The target was a response regulator transcription factor from Arthrobacter, possibly just one domain of it.

Target sequence: MGTQGRCVVIEEDPDIRGLLCLALSRAGFNVKTESTGAAGVHAVAEDEHVELVTVDVALPDLRGSTVLHALREVSRVPILVISARAEPVDRLTALESGATAYLTKPFRLRELQDLVHTLAPAK

Starting minibinder: MSLFEILADQGVDLTLAEQALVTLEEFMAQLPKDSPFYKAAKRQYERAKRRYEERLRRRRRRRQ

Predicted structure:
């Protein structure tokens, strides 16, 4: 019954990665999780059915703007950045690098749910 | 009182582990206990709680 399509979650922290997987699966996505930027970009590039990407920019292998640029080379889908960095310049940099929206940590579950609904409304 | 509310009342900045615990509690609260999503969230909550408690034990040892 995963009728929302595919979501790729790129997140190094296993607890946040697991939480995102659960929340997005409950929202109806078929969720694929990756723990590095390179693996995340590859997963998006290899799957034309991806309809949403979430990416935490604190990744072990790639800087956040590098991951966003790479994602935009392979996909036009909505990209939600999740980040502990809350300065306005960090948000603007992410948007200029191709992010569609920006969610700061700490976040409430409802904030995540509302953003996902906006970015990928139920069909 | 949730863990997040306890820590906020004490003026403690949240960590990634504390964020996950709070958000998993919120997720479980939206679900019946017999739901597969509730059960999965509870397993993840227990794992995140163990990591959080291990960090607390390491901090206490360093201060002693």
């Amino acid at each position: 019954m995963g009728t929302q399509g595919r979501c790729v979650v790129i997140e190094e922290d296993p607890d946040i990665r697991g939480l995102l997987c659960l929340a997005l699966s409950r929202a109806g996505f078929n969720v694929k999780t990756e723990s590095t930027g390179a693996a995340g970009v590859h997963a998006v590039a290899e799957d034309e059915h991806v309809e949403l990407v979430t990416v935490d920019v604190a990744l072990p292998d790639l800087r956040g703007s590098t991951v966003l640029h790479a994602l935009r080379e392979v996909s036009r889908v909505p990209i939600l950045v999740i980040s502990a960095r809350a300065e306005p310049v960090d948000r603007l940099t992410a948007l200029e690098s191709g992010a569609t929206a920006y969610l700061t940590k700490p976040f409430r579950l409802r904030e995540l749910q509302d953003l996902v609904h906006t970015l990928a409304p139920a069909k | 009182m949730s863990l997040f509310e306890i820590l906020a009342d004490q003026g403690v900045d949240l960590t990634l582990a504390e964020q996950a615990l709070v958000t998993l509690e919120e997720f479980m609260a939206q679900l019946p206990k017999d739901s597969p999503f509730y059960k999965a969230a509870k397993r993840q909550y227990e794992r995140a709680k163990r990591r959080y408690e291990e960090r607390l034990r390491r901090r206490r040892r360093r201060r002693q």

Every structure and binding outcome here was computed, not measured.

The first mutant, T23D, came out far behind the reference, the starting design, in predicted affinity. T23, on the binder's first helix, had rested against target L19 and L109, whereas the mutant had no reliable bound structure. Burying a carboxylate between two leucines was probably too costly.

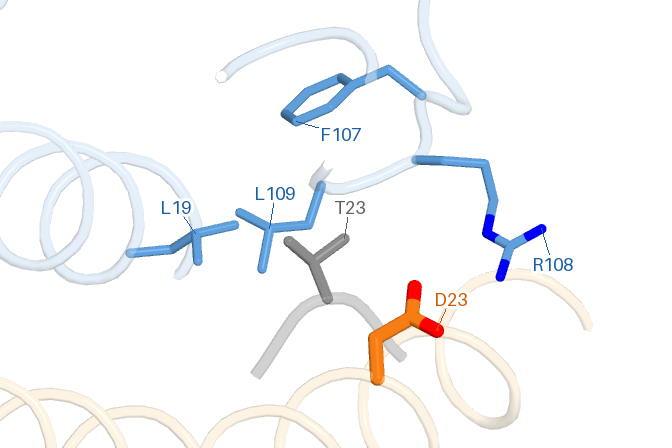
T23D overlaid on the earlier pose near target L19 and L109, with the old side chain gray, the new one orange and target residues blue. Only one of the repeated predictions is pictured each time, with dashes for its possible hydrogen bonds; some don't hold up in repeat predictions, and the text doesn't count them.

With F37I and A48L, predicted affinity sank far below the reference. On the binder's second helix, F37 had covered target S25 and R26, and A48 had sat against target D15. No dependable complex emerged, and either the lost ring or the bulkier leucine could have been responsible.

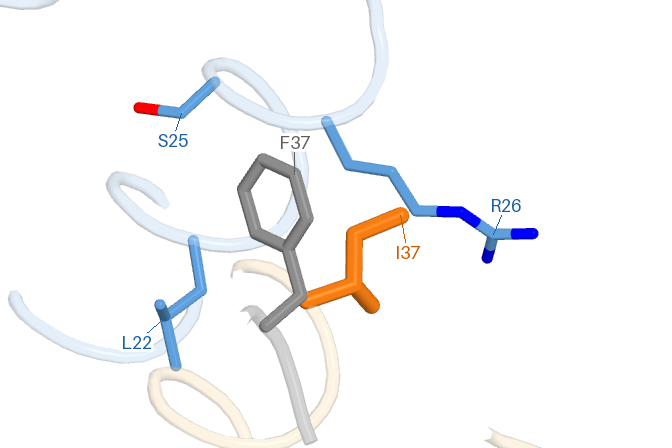
F37I overlaid on the earlier pose beside target L22, S25 and R26.

For Q44W, the prediction was much weaker binding. Binder Q44 had lain against target G18 and L22 and hydrogen-bonded to the backbone of target G18 and L19. The mutant's placement was uncertain, perhaps because an indole was too large to sit so close to the target helix.

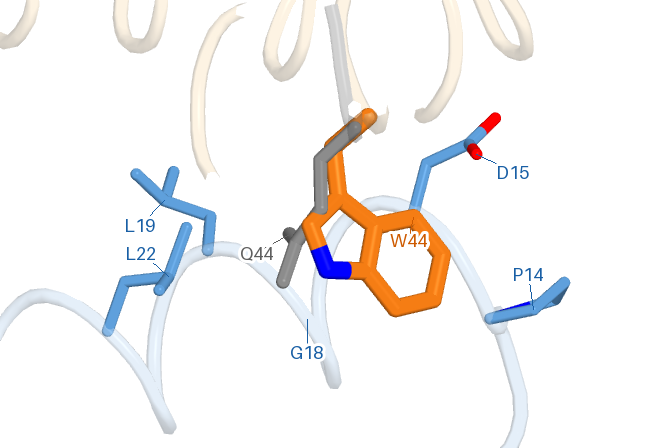
Q44W near target G18, L19 and L22.

L24P with F37M sent computed affinity sharply down. Binder L24 had touched target L19, and F37 had supplied the ring against target S25 and R26. Proline tends to disrupt helices and methionine lacks a flat aromatic face, so either could explain the lack of a convincing complex.

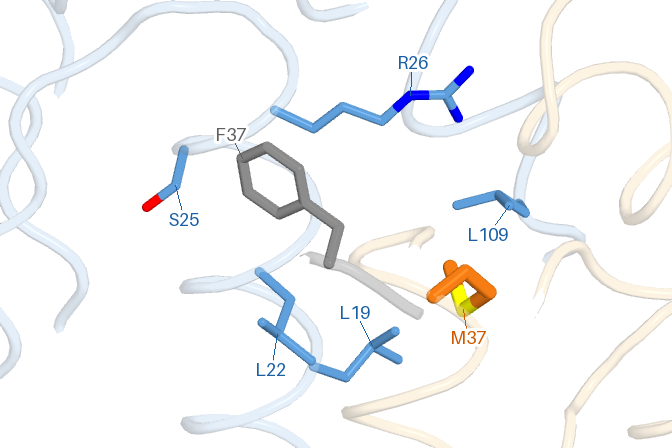
F37M overlaid on the earlier pose near target S25 and R26.

A48R finished far behind the reference in modelled affinity, with no trustworthy binding mode. Arginine might seem a natural partner for target D15, but the binder's alanine already touched that residue. The spot probably lacked room for a long side chain, and binder R51 already paired with the charge.

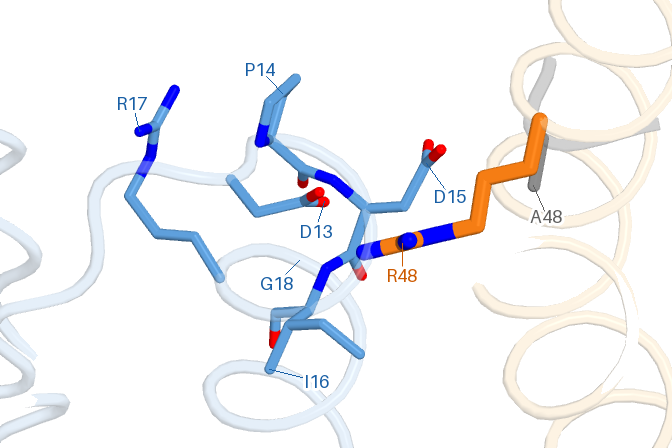
A48R overlaid on the earlier pose near target P14, D15 and G18.

Under L16M and Q19E, expected affinity fell steeply. Binder L16 had contacted target D13 and K105. Binder Q19 had lain against target I16, P106 and F107, hydrogen-bonding to the F107 backbone. Glutamate would bring a charge to that largely nonpolar patch, a possible reason the pair could not be placed reliably.

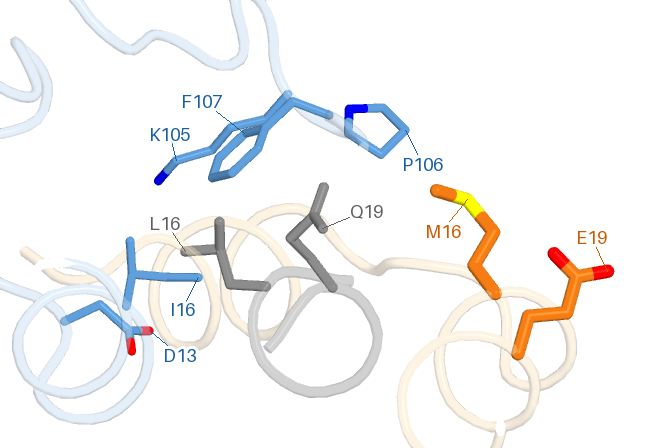
Q19E and L16M overlaid on the earlier pose near target D13, I16, K105, P106 and F107.

L16M alone left predicted binding essentially unchanged and was not kept. Methionine, another flexible hydrophobic residue, preserved the contacts with target D13 and K105 and also reached target I16. This pointed to Q19E as the likely problem in the previous pair.

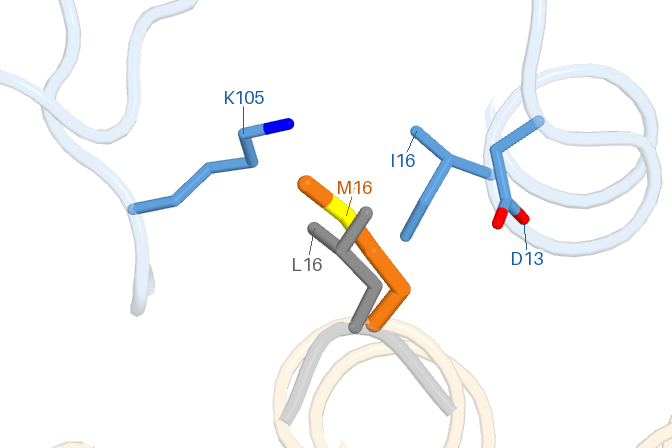
L16M beside target D13, I16 and K105.

For A40Q with R51A, computed affinity was down by a wide margin, and the bound arrangement was unresolved. Binder A40 had only grazed target L22, while R51 had formed a salt bridge with target D15. Crowding by glutamine and loss of the charge pair were both plausible causes.

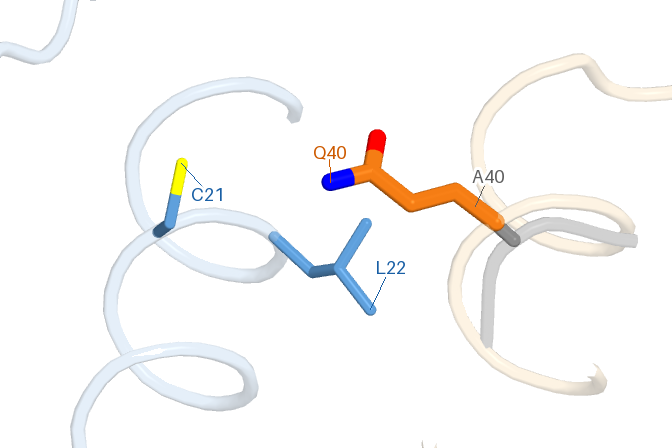
A40Q overlaid on the earlier pose beside target C21 and L22.

T23Y came out well behind the reference in predicted affinity and gave no credible complex. Threonine had fitted against target L19 and L109, where a tyrosine ring was probably too big. Together with T23D, this suggested a site that needed something compact and uncharged.

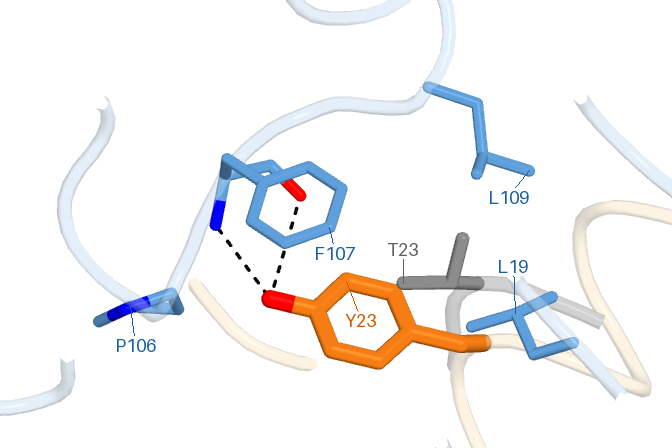
T23Y among target L19, P106, F107 and L109.

With L24I and E26Q, modelled affinity dropped far below the reference, leaving the binding mode uncertain. Binder E26 had made a salt bridge with target R108 and a hydrogen bond to the target's L109 backbone. Glutamine could not keep the charge pair, but isoleucine also reshaped the side chain facing target L19, so the blame could not be divided.

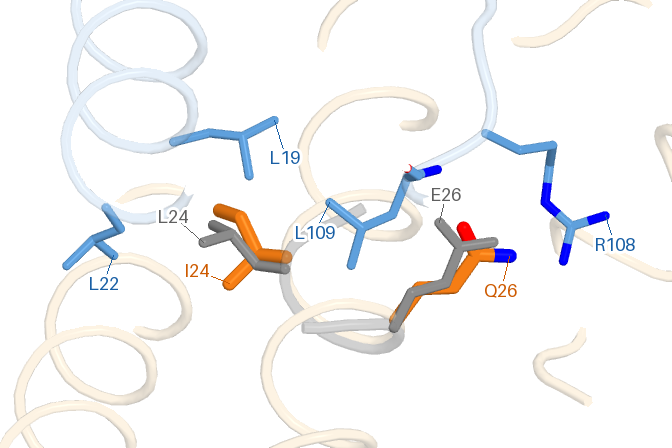
E26Q and L24I overlaid on the earlier pose near target L19, R108 and L109.

R55K was predicted to improve binding and became the new reference. The arginine, on the binder's second helix, had made no consistent target contact, and lysine only brushed target D13. A positive charge suited that acidic neighbor, but arginine was positive too, so the contacts hardly explained the gain.

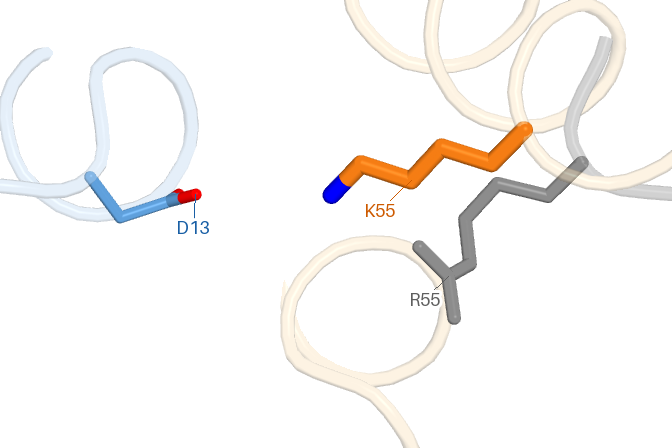
R55K near target D13.

F27A with F37Y took expected affinity a long way down, with no dependable bound structure. Binder F27 had spanned target L22, A23, R26 and L109, a surface alanine could not cover. That loss seemed the likelier cause, although the hydroxyl added near target S25 and R26 was never tested alone.

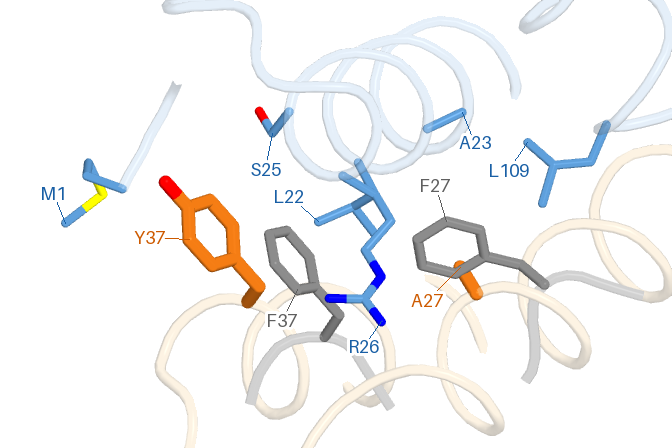
F27A and F37Y near target L22, A23, S25, R26 and L109.

Q19G with A48S came out ahead in predicted affinity, and both edits joined R55K in the reference. Serine stayed small and added a hydrogen bond to target D15. Glycine gave up the glutamine's hydrogen bond and only skimmed target P106 and F107, but binder T23 now bonded to the F107 backbone instead. Binder T15 reached target P106, and binder L16 reached target A84. Meanwhile, binder A20 lost target D15, and binder Q44 lost its backbone hydrogen bonds. The binder appeared to have settled differently, though neither edit could be credited alone.

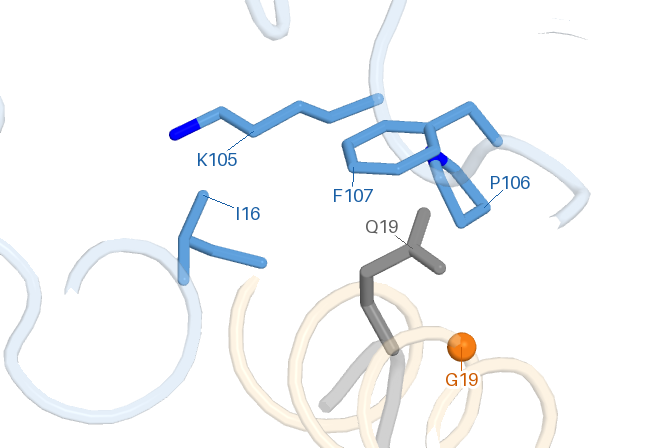
Q19G beside target I16, K105, P106 and F107.

With K39E, computed affinity rose above the reference, and the edit was carried forward. Neither lysine nor glutamate at this second-helix position made lasting contact with the target. The charge reversal may have helped the binder's own helix or its overall electrostatics, but the contacts offered no explanation.

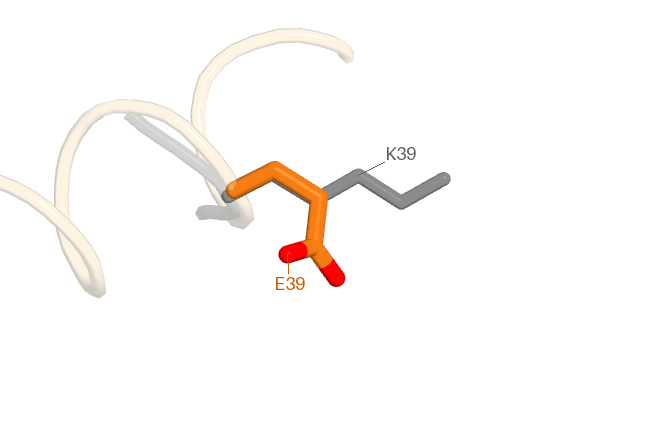
K39E, with no target residue close enough to draw.

For L24V with E26L, the prediction was greatly weakened binding and no reliable complex. Valine shortened the side chain touching target L19, while leucine could form neither the salt bridge to target R108 nor the hydrogen bond to the target's L109 backbone. Again, the two positions changed together and their effects could not be separated.

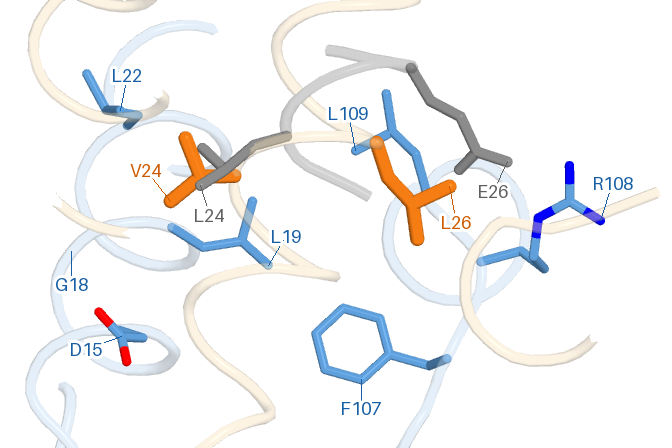
E26L and L24V overlaid on the earlier pose near target L19, R108 and L109.

L14I left modelled affinity about level and was not adopted. This first-helix position had no persistent target contact with either side chain, so exchanging similar hydrophobic residues probably mattered little.

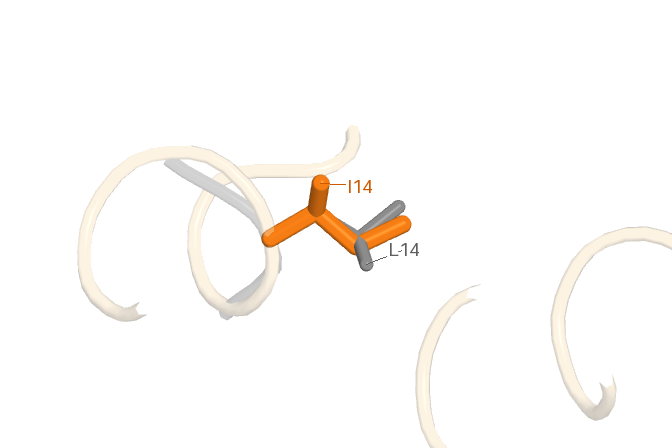
L14I, with no target residue close enough to draw.

T23D, tried on the updated reference, again came out far behind in predicted affinity and could not be placed with confidence. Threonine now touched target F107 as well as L19 and L109, and hydrogen-bonded to the F107 backbone. That nonpolar setting apparently still had no place for a charge.

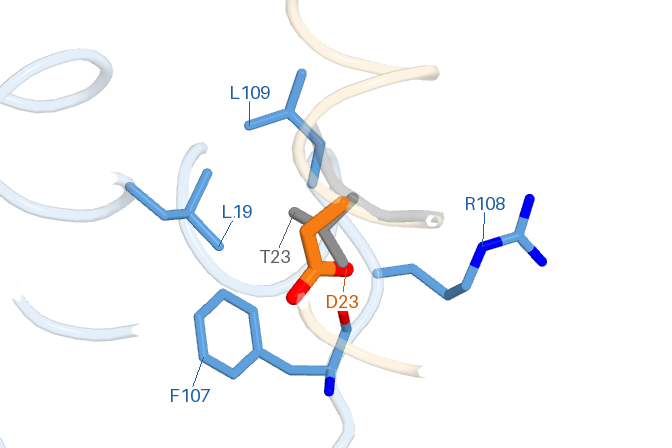
T23D overlaid on the earlier pose near target L19, F107 and L109.

With L24D, expected affinity sank far below the reference, and no convincing complex formed. A short, charged side chain replaced the leucine against target L19, probably sacrificing hydrophobic contact and some helix stability. Unlike the earlier pairs, this mutant showed that position 24 was sensitive on its own.

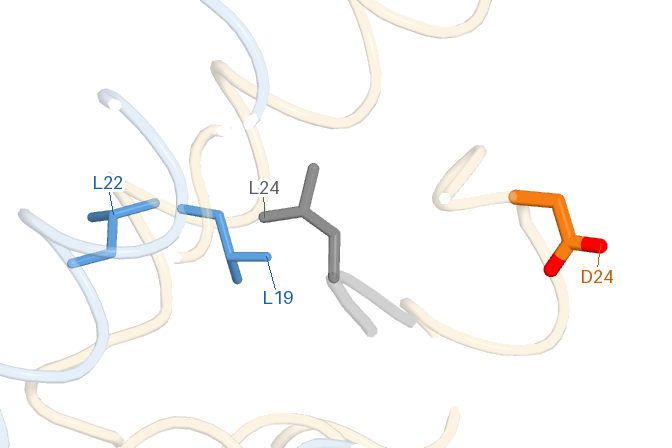
L24D overlaid on the earlier pose beside target L19 and L22.

The best design carried Q19G, K39E, A48S and R55K. It had a confidently modelled interface and was predicted to bind far better than the starting design.

Final sequence: MSLFEILADQGVDLTLAEGALVTLEEFMAQLPKDSPFYEAAKRQYERSKRRYEEKLRRRRRRRQ

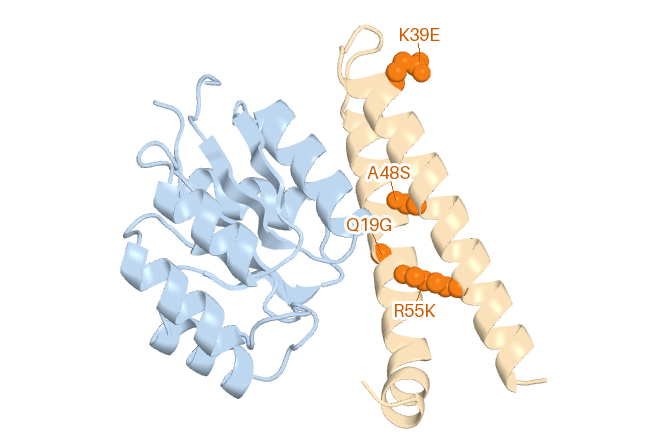
The final complex, with the target pale blue, the binder pale orange and the side chains that differ from the start as orange spheres.

The predictions favored a binder that covered the target's hydrophobic patch of L19, L22, A23 and L109 with compact, uncharged T23, leucine at 24 and the ring of F27. Binder L31 and F37 continued that cover over target R26. Polar contacts surrounded it: binder E26 paired with target R108, binder Q30 hydrogen-bonded to target R26 and Q113, and binder S48 and R51 met target D15. The support for keeping E26, F27, F37 and R51 came from their contacts and from paired edits only.

Elsewhere on the binder, the models favored a small residue at 48, glycine at 19 alongside that serine, and glutamine at 44 against target G18 and L22. Position 16 accepted leucine or methionine, while E39 and K55 helped for unclear reasons. The predictions argued against acidic side chains at 23, 24 and probably 19, and against bulky ones at 23, 44 and 48, even when the charge looked complementary.